# Shaping an antibody interface against a zinc transporter's binding protein

The target was the substrate-binding protein of a zinc ABC transporter from a Candidatus Rokubacteria bacterium, or possibly one domain of it. The site consisted of a proline-rich loop and the helical surface beside it.

Target sequence: MMAPFKGKRVIVDHNMWPYFLTRFGLRQANSIEERPGIPPTPGHLTKLIAMMKEEHITVILSAPWSDQKLAERVAQEAGAKVVPVASAVGAAKGTDTYLDMVDYNVKALAQALR

The binder was an antibody Fv, with this starting sequence: VH: EVQLVESGGGLVQPGGSLRLSCAASGFTISDNAIHWVRQAPGKGLEWVGWILAFLGLTDYADSVKGRFTISADTSKNTAYLQMNSLRAEDTAVYYCAREQSGLDYWGQGTLVTVSS VL: DIQMTQSPSSLSASVGDRVTITCRASQDIDDDLAWYQQKPGKAPKLLIYSSFKRYSGVPSRFSGSGSGTDFTLTISSLQPEDFATYYCQQSYKTRATFGQGTKVEIK

Predicted starting complex, target first:
Amino acid sequence: MMAPFKGKRVIVDHNMWPYFLTRFGLRQANSIEERPGIPPTPGHLTKLIAMMKEEHITVILSAPWSDQKLAERVAQEAGAKVVPVASAVGAAKGTDTYLDMVDYNVKALAQALR
Amino acid sequence: EVQLVESGGGLVQPGGSLRLSCAASGFTISDNAIHWVRQAPGKGLEWVGWILAFLGLTDYADSVKGRFTISADTSKNTAYLQMNSLRAEDTAVYYCAREQSGLDYWGQGTLVTVSS
Amino acid sequence: DIQMTQSPSSLSASVGDRVTITCRASQDIDDDLAWYQQKPGKAPKLLIYSSFKRYSGVPSRFSGSGSGTDFTLTISSLQPEDFATYYCQQSYKTRATFGQGTKVEIK
Repeated sequence: MMAPFKGKRVIVDHNMWPYFLTRFGLRQANSIEERPGIPPTPGHLTKLIAMMKEEHITVILSAPWSDQKLAERVAQEAGAKVVPVASAVGAAKGTDTYLDMVDYNVKALAQALR
Repeated sequence: EVQLVESGGGLVQPGGSLRLSCAASGFTISDNAIHWVRQAPGKGLEWVGWILAFLGLTDYADSVKGRFTISADTSKNTAYLQMNSLRAEDTAVYYCAREQSGLDYWGQGTLVTVSS
Repeated sequence: DIQMTQSPSSLSASVGDRVTITCRASQDIDDDLAWYQQKPGKAPKLLIYSSFKRYSGVPSRFSGSGSGTDFTLTISSLQPEDFATYYCQQSYKTRATFGQGTKVEIK
């Protein structure tokens, strides 16, 4: 699959997605967890949600096995969706090869970004 | 015009309870982080805690954790500080403040005195 | 928690003086620091956020600088209305802590 989402802006749950973002032509506009192991501050979350609404950013990427409760609350408030994506081969069921991982992620993103 | 007004302060005995209110106008309280900050007489500012109501999140200073609870009633555009098991060292003026870029709007404060 | 230590605790100055107040964080807080002014009997007022950004309506004689652990509030030419207590506050972690304050008095 070419870069069907080229230039589409997303939020990430934490800063570990650069290879994935490059592969799909996505741009990270912001993150929920800015700093490894440090919970997001209330000021950051307020600004993040305001920016998502203003700039019409409707997708939050998350690992499918992670605890998504905060991401889902943020998405609900911003009018967005949490999209569980595989960040590595084998990271989710049905992603045992590179091509399987790409197919999984393309389907999830296409549904969320249309 | 953004305004915050605290109320509910007063004299209370050690071990007692008190609920403070922070009524907001000119903005929606649930969309903003609301902080409680206190100042003992003649002392500096001490952060107490915050609520971000639209995400259901709070945090507290260690000195009050387990005794104080911050909540909000979005239909009244009001935040609350429930203070239980009060101690003499909780005597202070209590402020509520809105966070945007920094704590940009503060109420006038309400005095809580914990004394026999 | 992150400790914020201000220096000096108090200072005496004359109208027109350049005043510098420092704030030191116990760990790196990037530029997540704010400065507040408080006059007796009044609530604090926000002066500076993000270490260097002046809040709306704050006179240009107030400036902030620094990142990491060392921060400075400067009043370039002290005015009579600037005699007050100044506080720094970090917003790097969820438990936002204040410095102990710096009182600026008339010499």

All structures and binding effects described here were computed, not measured. Residues are numbered sequentially along each chain, without an antibody numbering scheme. Antibody residues are labelled heavy or light, and unlabelled residues belong to the target.

In the starting model, heavy A33, W50 and L52 gathered around target P42, while heavy F54 and L55 lay against the helices. The light chain met the loop at R35, I38 and P39, with light D30 and D32 forming salt bridges to target R35. Each variant was made from the best design so far, called the current lead, and compared with it.

## CDR-L3 and the target loop

The first variant combined heavy Q100N with light K93T, and it won on predicted affinity against the starting design. In CDR-H3, the glutamine had grazed target K47, whereas the shorter asparagine made no lasting contact. In CDR-L3, the lysine had rested against target I38, whereas threonine only brushed T41.

The contacts did not explain the gain, and neither mutation could be credited alone. Both were carried forward in the current lead.

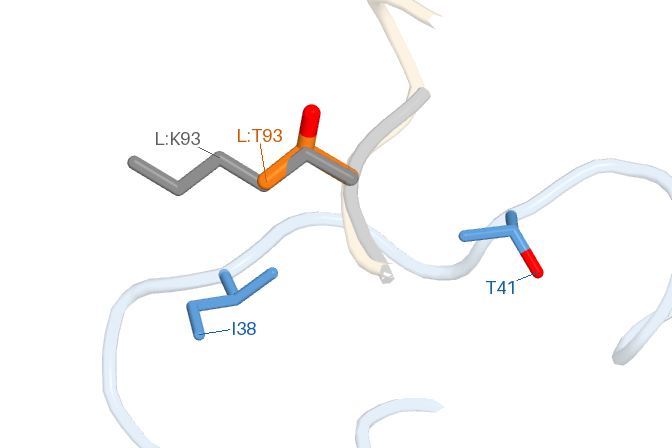
Light K93T near target I38 and T41, with the old side chain in gray, the new one in orange and target residues in blue. Only one of the repeated predictions is pictured each time, with dashes for its possible hydrogen bonds; the text goes by what most predictions agree on, which may be fewer bonds.

Light Y92F was about neutral for predicted binding. Both rings lay against target R35 and I38, and the phenylalanine also made a backbone hydrogen bond to R35, as tyrosine had in the starting model. This suggested that the tyrosine hydroxyl contributed little. The current lead kept tyrosine.

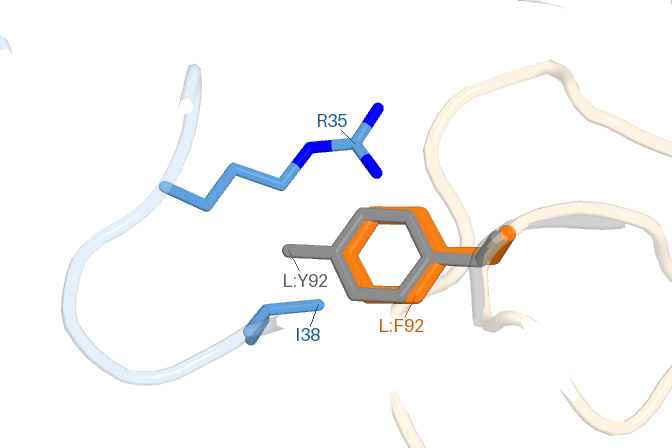
Light Y92F beside target R35 and I38.

## The heavy chain and the helices

The verdict on heavy D31N with heavy L55F was greatly reduced predicted binding. In CDR-H1, the change to asparagine removed a faint contact with target T46. In CDR-H2, the leucine had nestled against target L45, I49, R73 and V74, with a backbone hydrogen bond to R73.

Phenylalanine reached the same residues and L70 too, but the hydrogen bond disappeared and neighboring heavy F54 lost contact with target I49. The larger, flatter side chain may have disturbed the loop's fit, although heavy D31N could have shared the blame.

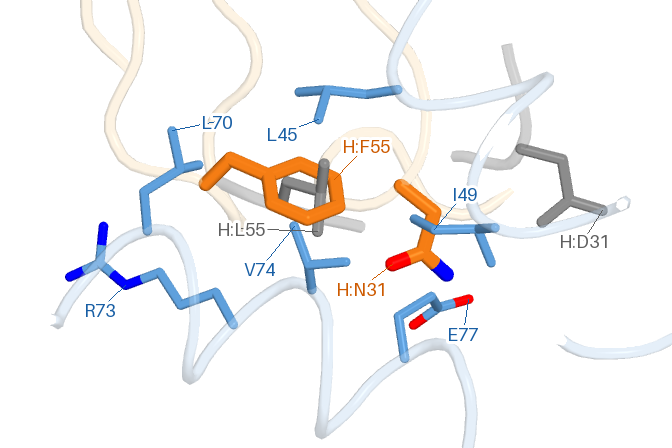
Heavy L55F and heavy D31N, with target L45, I49, L70, R73, V74 and E77.

With heavy E99I, modelled binding deteriorated sharply relative to the current lead. This CDR-H3 glutamate had only skimmed target P42 and G43, and isoleucine settled more closely against G43. Elsewhere, heavy S101 gained a hydrogen bond to target K47, while heavy D31 came near target E77, bringing like charges together.

That repulsion may have contributed, or the acidic side chain may have helped to position the antibody's loops. Sparse contact with the target did not make a residue safe to replace.

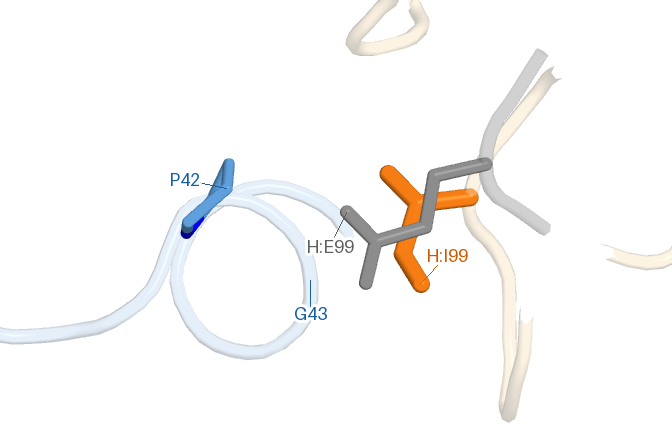
Heavy E99I beside target P42 and G43.

Against the current lead, the heavy L55W variant lost heavily on predicted affinity. Leucine had fitted the largely hydrophobic patch around target L45, I49 and V74, but the tryptophan variant could not be placed reliably, so its contacts were unknown. Since tryptophan is also hydrophobic, its size and shape were the likelier problem.

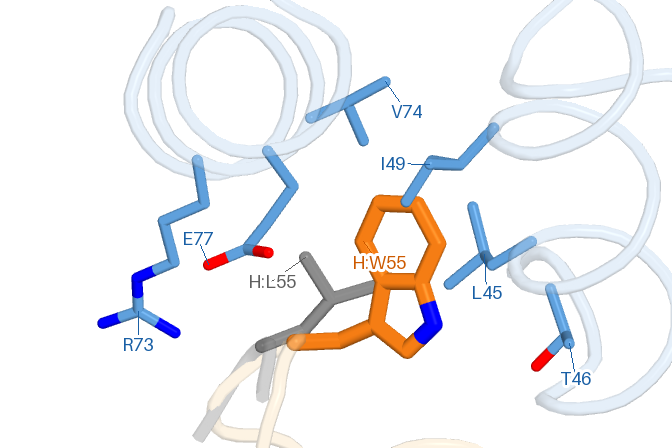
Heavy L55W laid onto the earlier design's pose, with target L45, T46, I49, R73, V74 and E77.

Heavy F54S together with light T93G was roughly neutral for computed binding. The phenylalanine had touched target I49 and E77. Serine retained only E77, which heavy L55 now contacted as well. On the light chain, glycine brushed target T41 just as threonine had.

A tie from a pair can mean two harmless mutations or two opposing effects. The current lead stayed as it was.

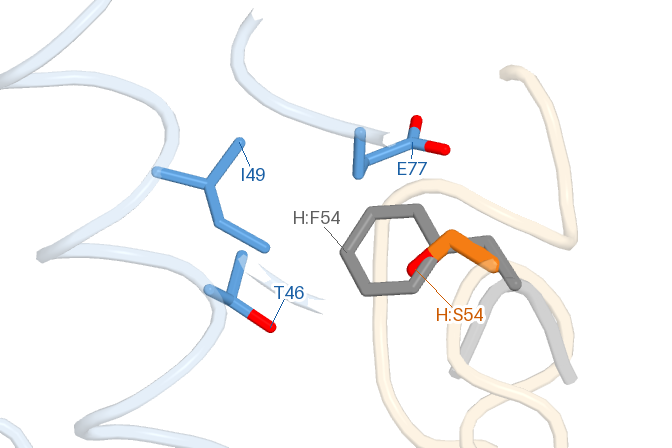
Heavy F54S near target T46, I49 and E77.

For heavy L55Y with heavy E99V, the verdict was much weaker predicted binding. The leucine had sat on the helical patch and the glutamate near target P42 and G43, but no dependable pose emerged for their replacements. The result echoed the earlier losses with an aromatic ring at heavy 55 and a branched hydrophobic residue at heavy 99, without separating the two effects.

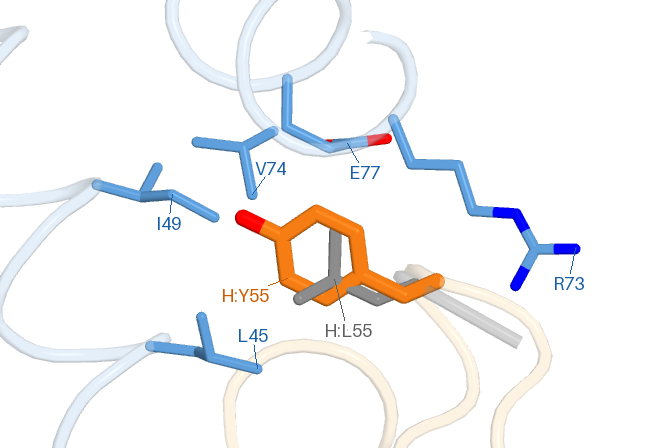
Heavy L55Y laid onto the earlier design's pose, with target L45, I49, R73, V74 and E77.

## Around target R73, I38 and T41

When heavy G56D was paired with light T93R, predicted binding deteriorated. The CDR-H2 glycine had scarcely met target R73, while aspartate made a backbone hydrogen bond to it. The light-chain arginine lay against target I38, replacing threonine's slight contact with T41.

These plausible contacts did not account for the loss. Arginine did restore a long, positive side chain like the original lysine, which may suit light 93 poorly, but its effect was not isolated.

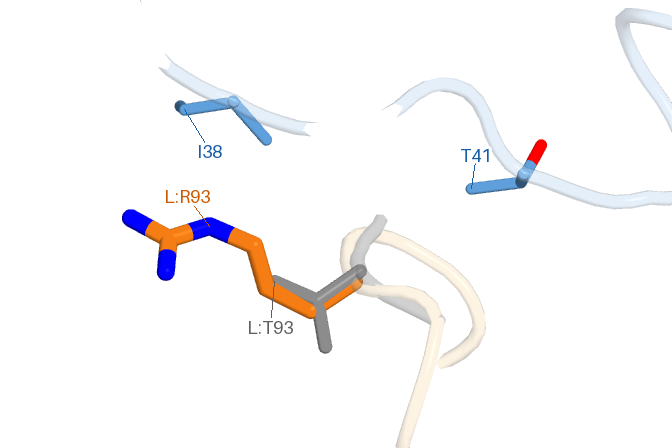
Light T93R beside target I38 and T41.

The heavy G56Y variant roughly tied with the current lead on predicted affinity. Tyrosine leaned against target R73, which glycine had hardly reached. There was apparently room for a ring here, but the added contact brought no clear benefit, and glycine was retained.

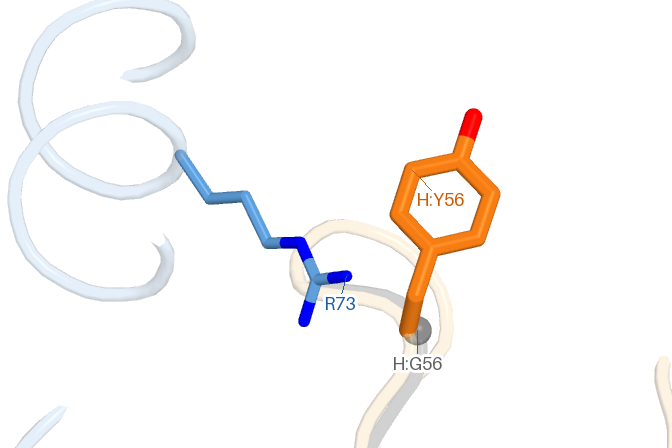
Heavy G56Y beside target R73.

Light T94V was unfavorable for modelled binding. Threonine had contacted target P39, and valine contacted both P39 and T41. The two side chains have nearly the same shape, with a methyl in valine where threonine has a hydroxyl. Some polarity may therefore suit this spot beside the target loop, though no lost hydrogen bond to the target was identified.

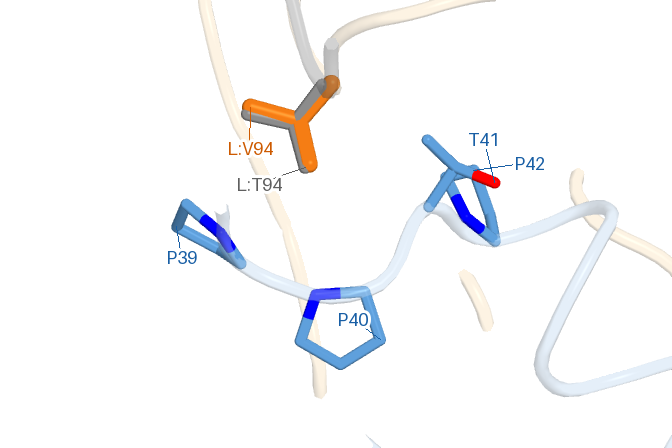
Light T94V with target P39, P40, T41 and P42.

## CDR-H2 and the surroundings of target P42

The verdict on heavy A33T with heavy L55P was a large drop in predicted binding. The CDR-H1 alanine had rested on target P42 and the leucine on the helices, but the variant's placement was too uncertain to assign contacts. Proline restricts the backbone and lacks leucine's reach, while threonine might have crowded P42. Either could have been responsible.

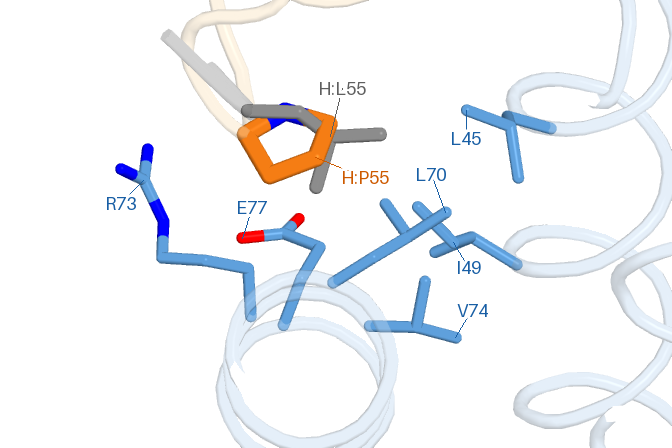
Heavy L55P with target L45, I49, L70, R73, V74 and E77.

With heavy F54S alone, computed binding improved relative to the current lead. Serine gave up the ring's contact with target I49, stayed against E77 and gained a backbone hydrogen bond to R73. A small polar residue may have let CDR-H2 sit more comfortably beside these charged residues. The gain came even though light D30 and D32 lost their salt bridges to target R35.

Because the same mutation had only tied when paired with light T93G, that glycine had probably cancelled the benefit. Heavy F54S joined the current lead.

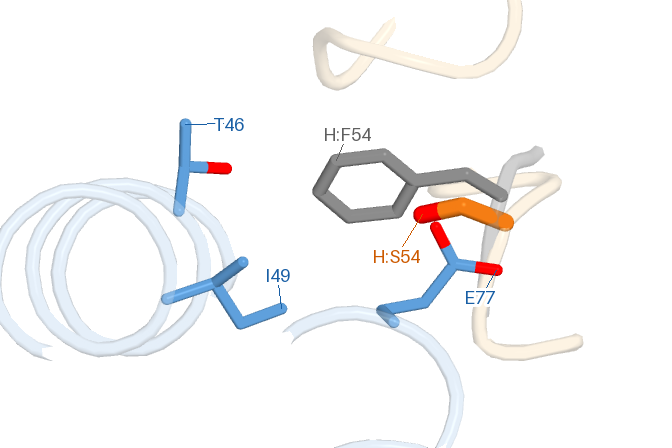
Heavy F54S with target T46, I49 and E77.

The variant carrying heavy W50D and light S91K lost by a wide margin on predicted affinity. Tryptophan had pressed against target P42, which aspartate hardly reached. Light 91 remained in faint contact with target T41, and light T94 lost its contact with P39.

Aromatic faces pair well with proline rings, so removing the tryptophan was the more obvious explanation, although the new lysine could also have hurt.

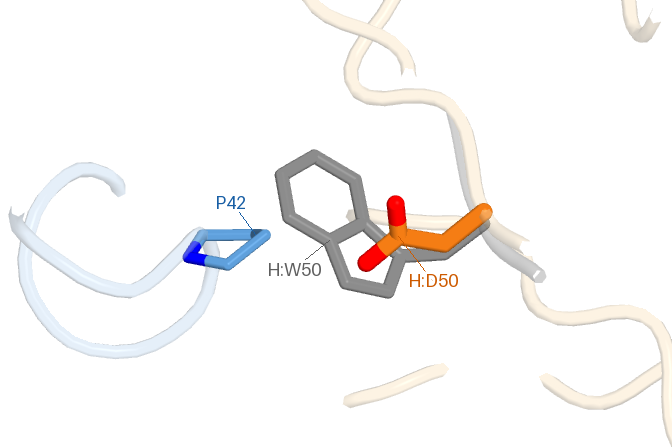
Heavy W50D beside target P42.

## The light chain near target R35

Heavy S30T with light S91Y was approximately neutral for predicted binding. Neither residue at heavy 30 engaged the target consistently, and tyrosine at light 91 only grazed T41, as serine had. Light D30 regained its salt bridge to target R35, while heavy S54 lost its backbone hydrogen bond to R73. These shifts may have balanced, and the pair was not kept.

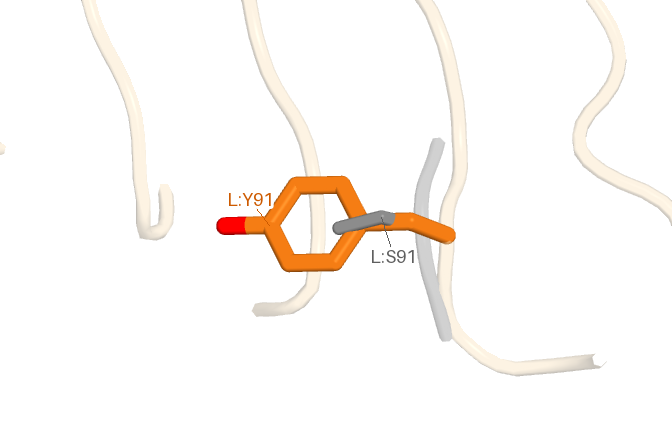
Light S91Y, with no target residue close enough to be drawn.

The verdict on heavy E99D with light Y92F was essentially unchanged predicted binding. Aspartate skimmed target P42 and G43 as glutamate had. Phenylalanine stayed against target R35 and added I38 but lacked tyrosine's backbone hydrogen bond, while light D30 recovered its salt bridge to R35.

Set beside the large loss with isoleucine, this tie suggested that negative charge or polarity mattered more than exact length at heavy 99. Neither mutation was carried forward.

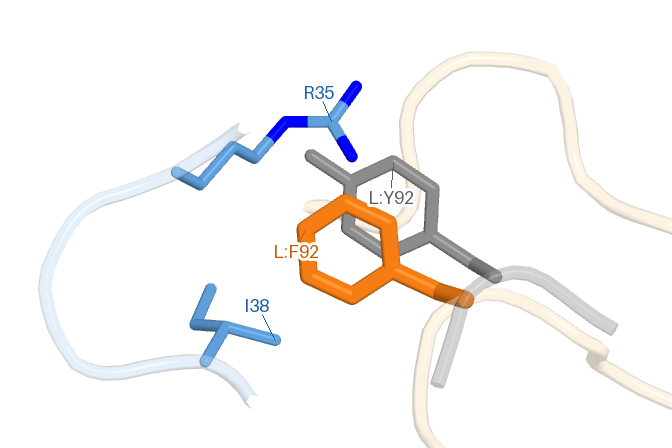
Light Y92F near target R35 and I38.

## The interface as a whole

The best design overall carried heavy F54S, heavy Q100N and light K93T. It was predicted to bind better than the starting antibody, with moderate confidence in the modelled interface.

Final sequence: VH: EVQLVESGGGLVQPGGSLRLSCAASGFTISDNAIHWVRQAPGKGLEWVGWILASLGLTDYADSVKGRFTISADTSKNTAYLQMNSLRAEDTAVYYCARENSGLDYWGQGTLVTVSS VL: DIQMTQSPSSLSASVGDRVTITCRASQDIDDDLAWYQQKPGKAPKLLIYSSFKRYSGVPSRFSGSGSGTDFTLTISSLQPEDFATYYCQQSYTTRATFGQGTKVEIK

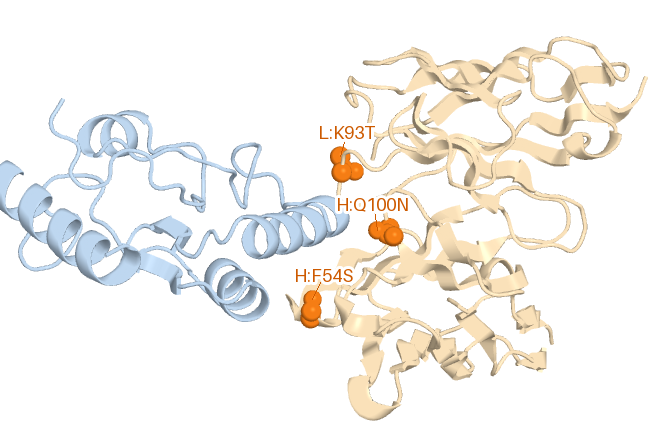
The whole final complex, with the target in pale blue, the antibody in pale orange and side chains that differ from the start as orange spheres.

On the helices, the predictions favored leucine at heavy 55, set against target L45, I49, R73 and V74, with a small serine at heavy 54 beside R73 and E77. Heavy A33, W50 and L52 surrounded target P42, and heavy L57 met L70, though none of these was mutated on its own. On the loop, the models accepted either tyrosine or phenylalanine at light 92 against target R35, and preferred threonine to valine at light 94 against P39 and T41. They also leaned toward threonine at light 93, whose benefit was never separated from that of heavy N100, and toward an acidic residue at heavy 99.

The clearest things to avoid were tryptophan at heavy 55 and isoleucine at heavy 99. Paired mutations also argued against other aromatic residues or proline at heavy 55, and against aspartate in place of heavy W50. Across this site, the predictions favored side chains of suitable size and polarity over those that simply touched more of the target.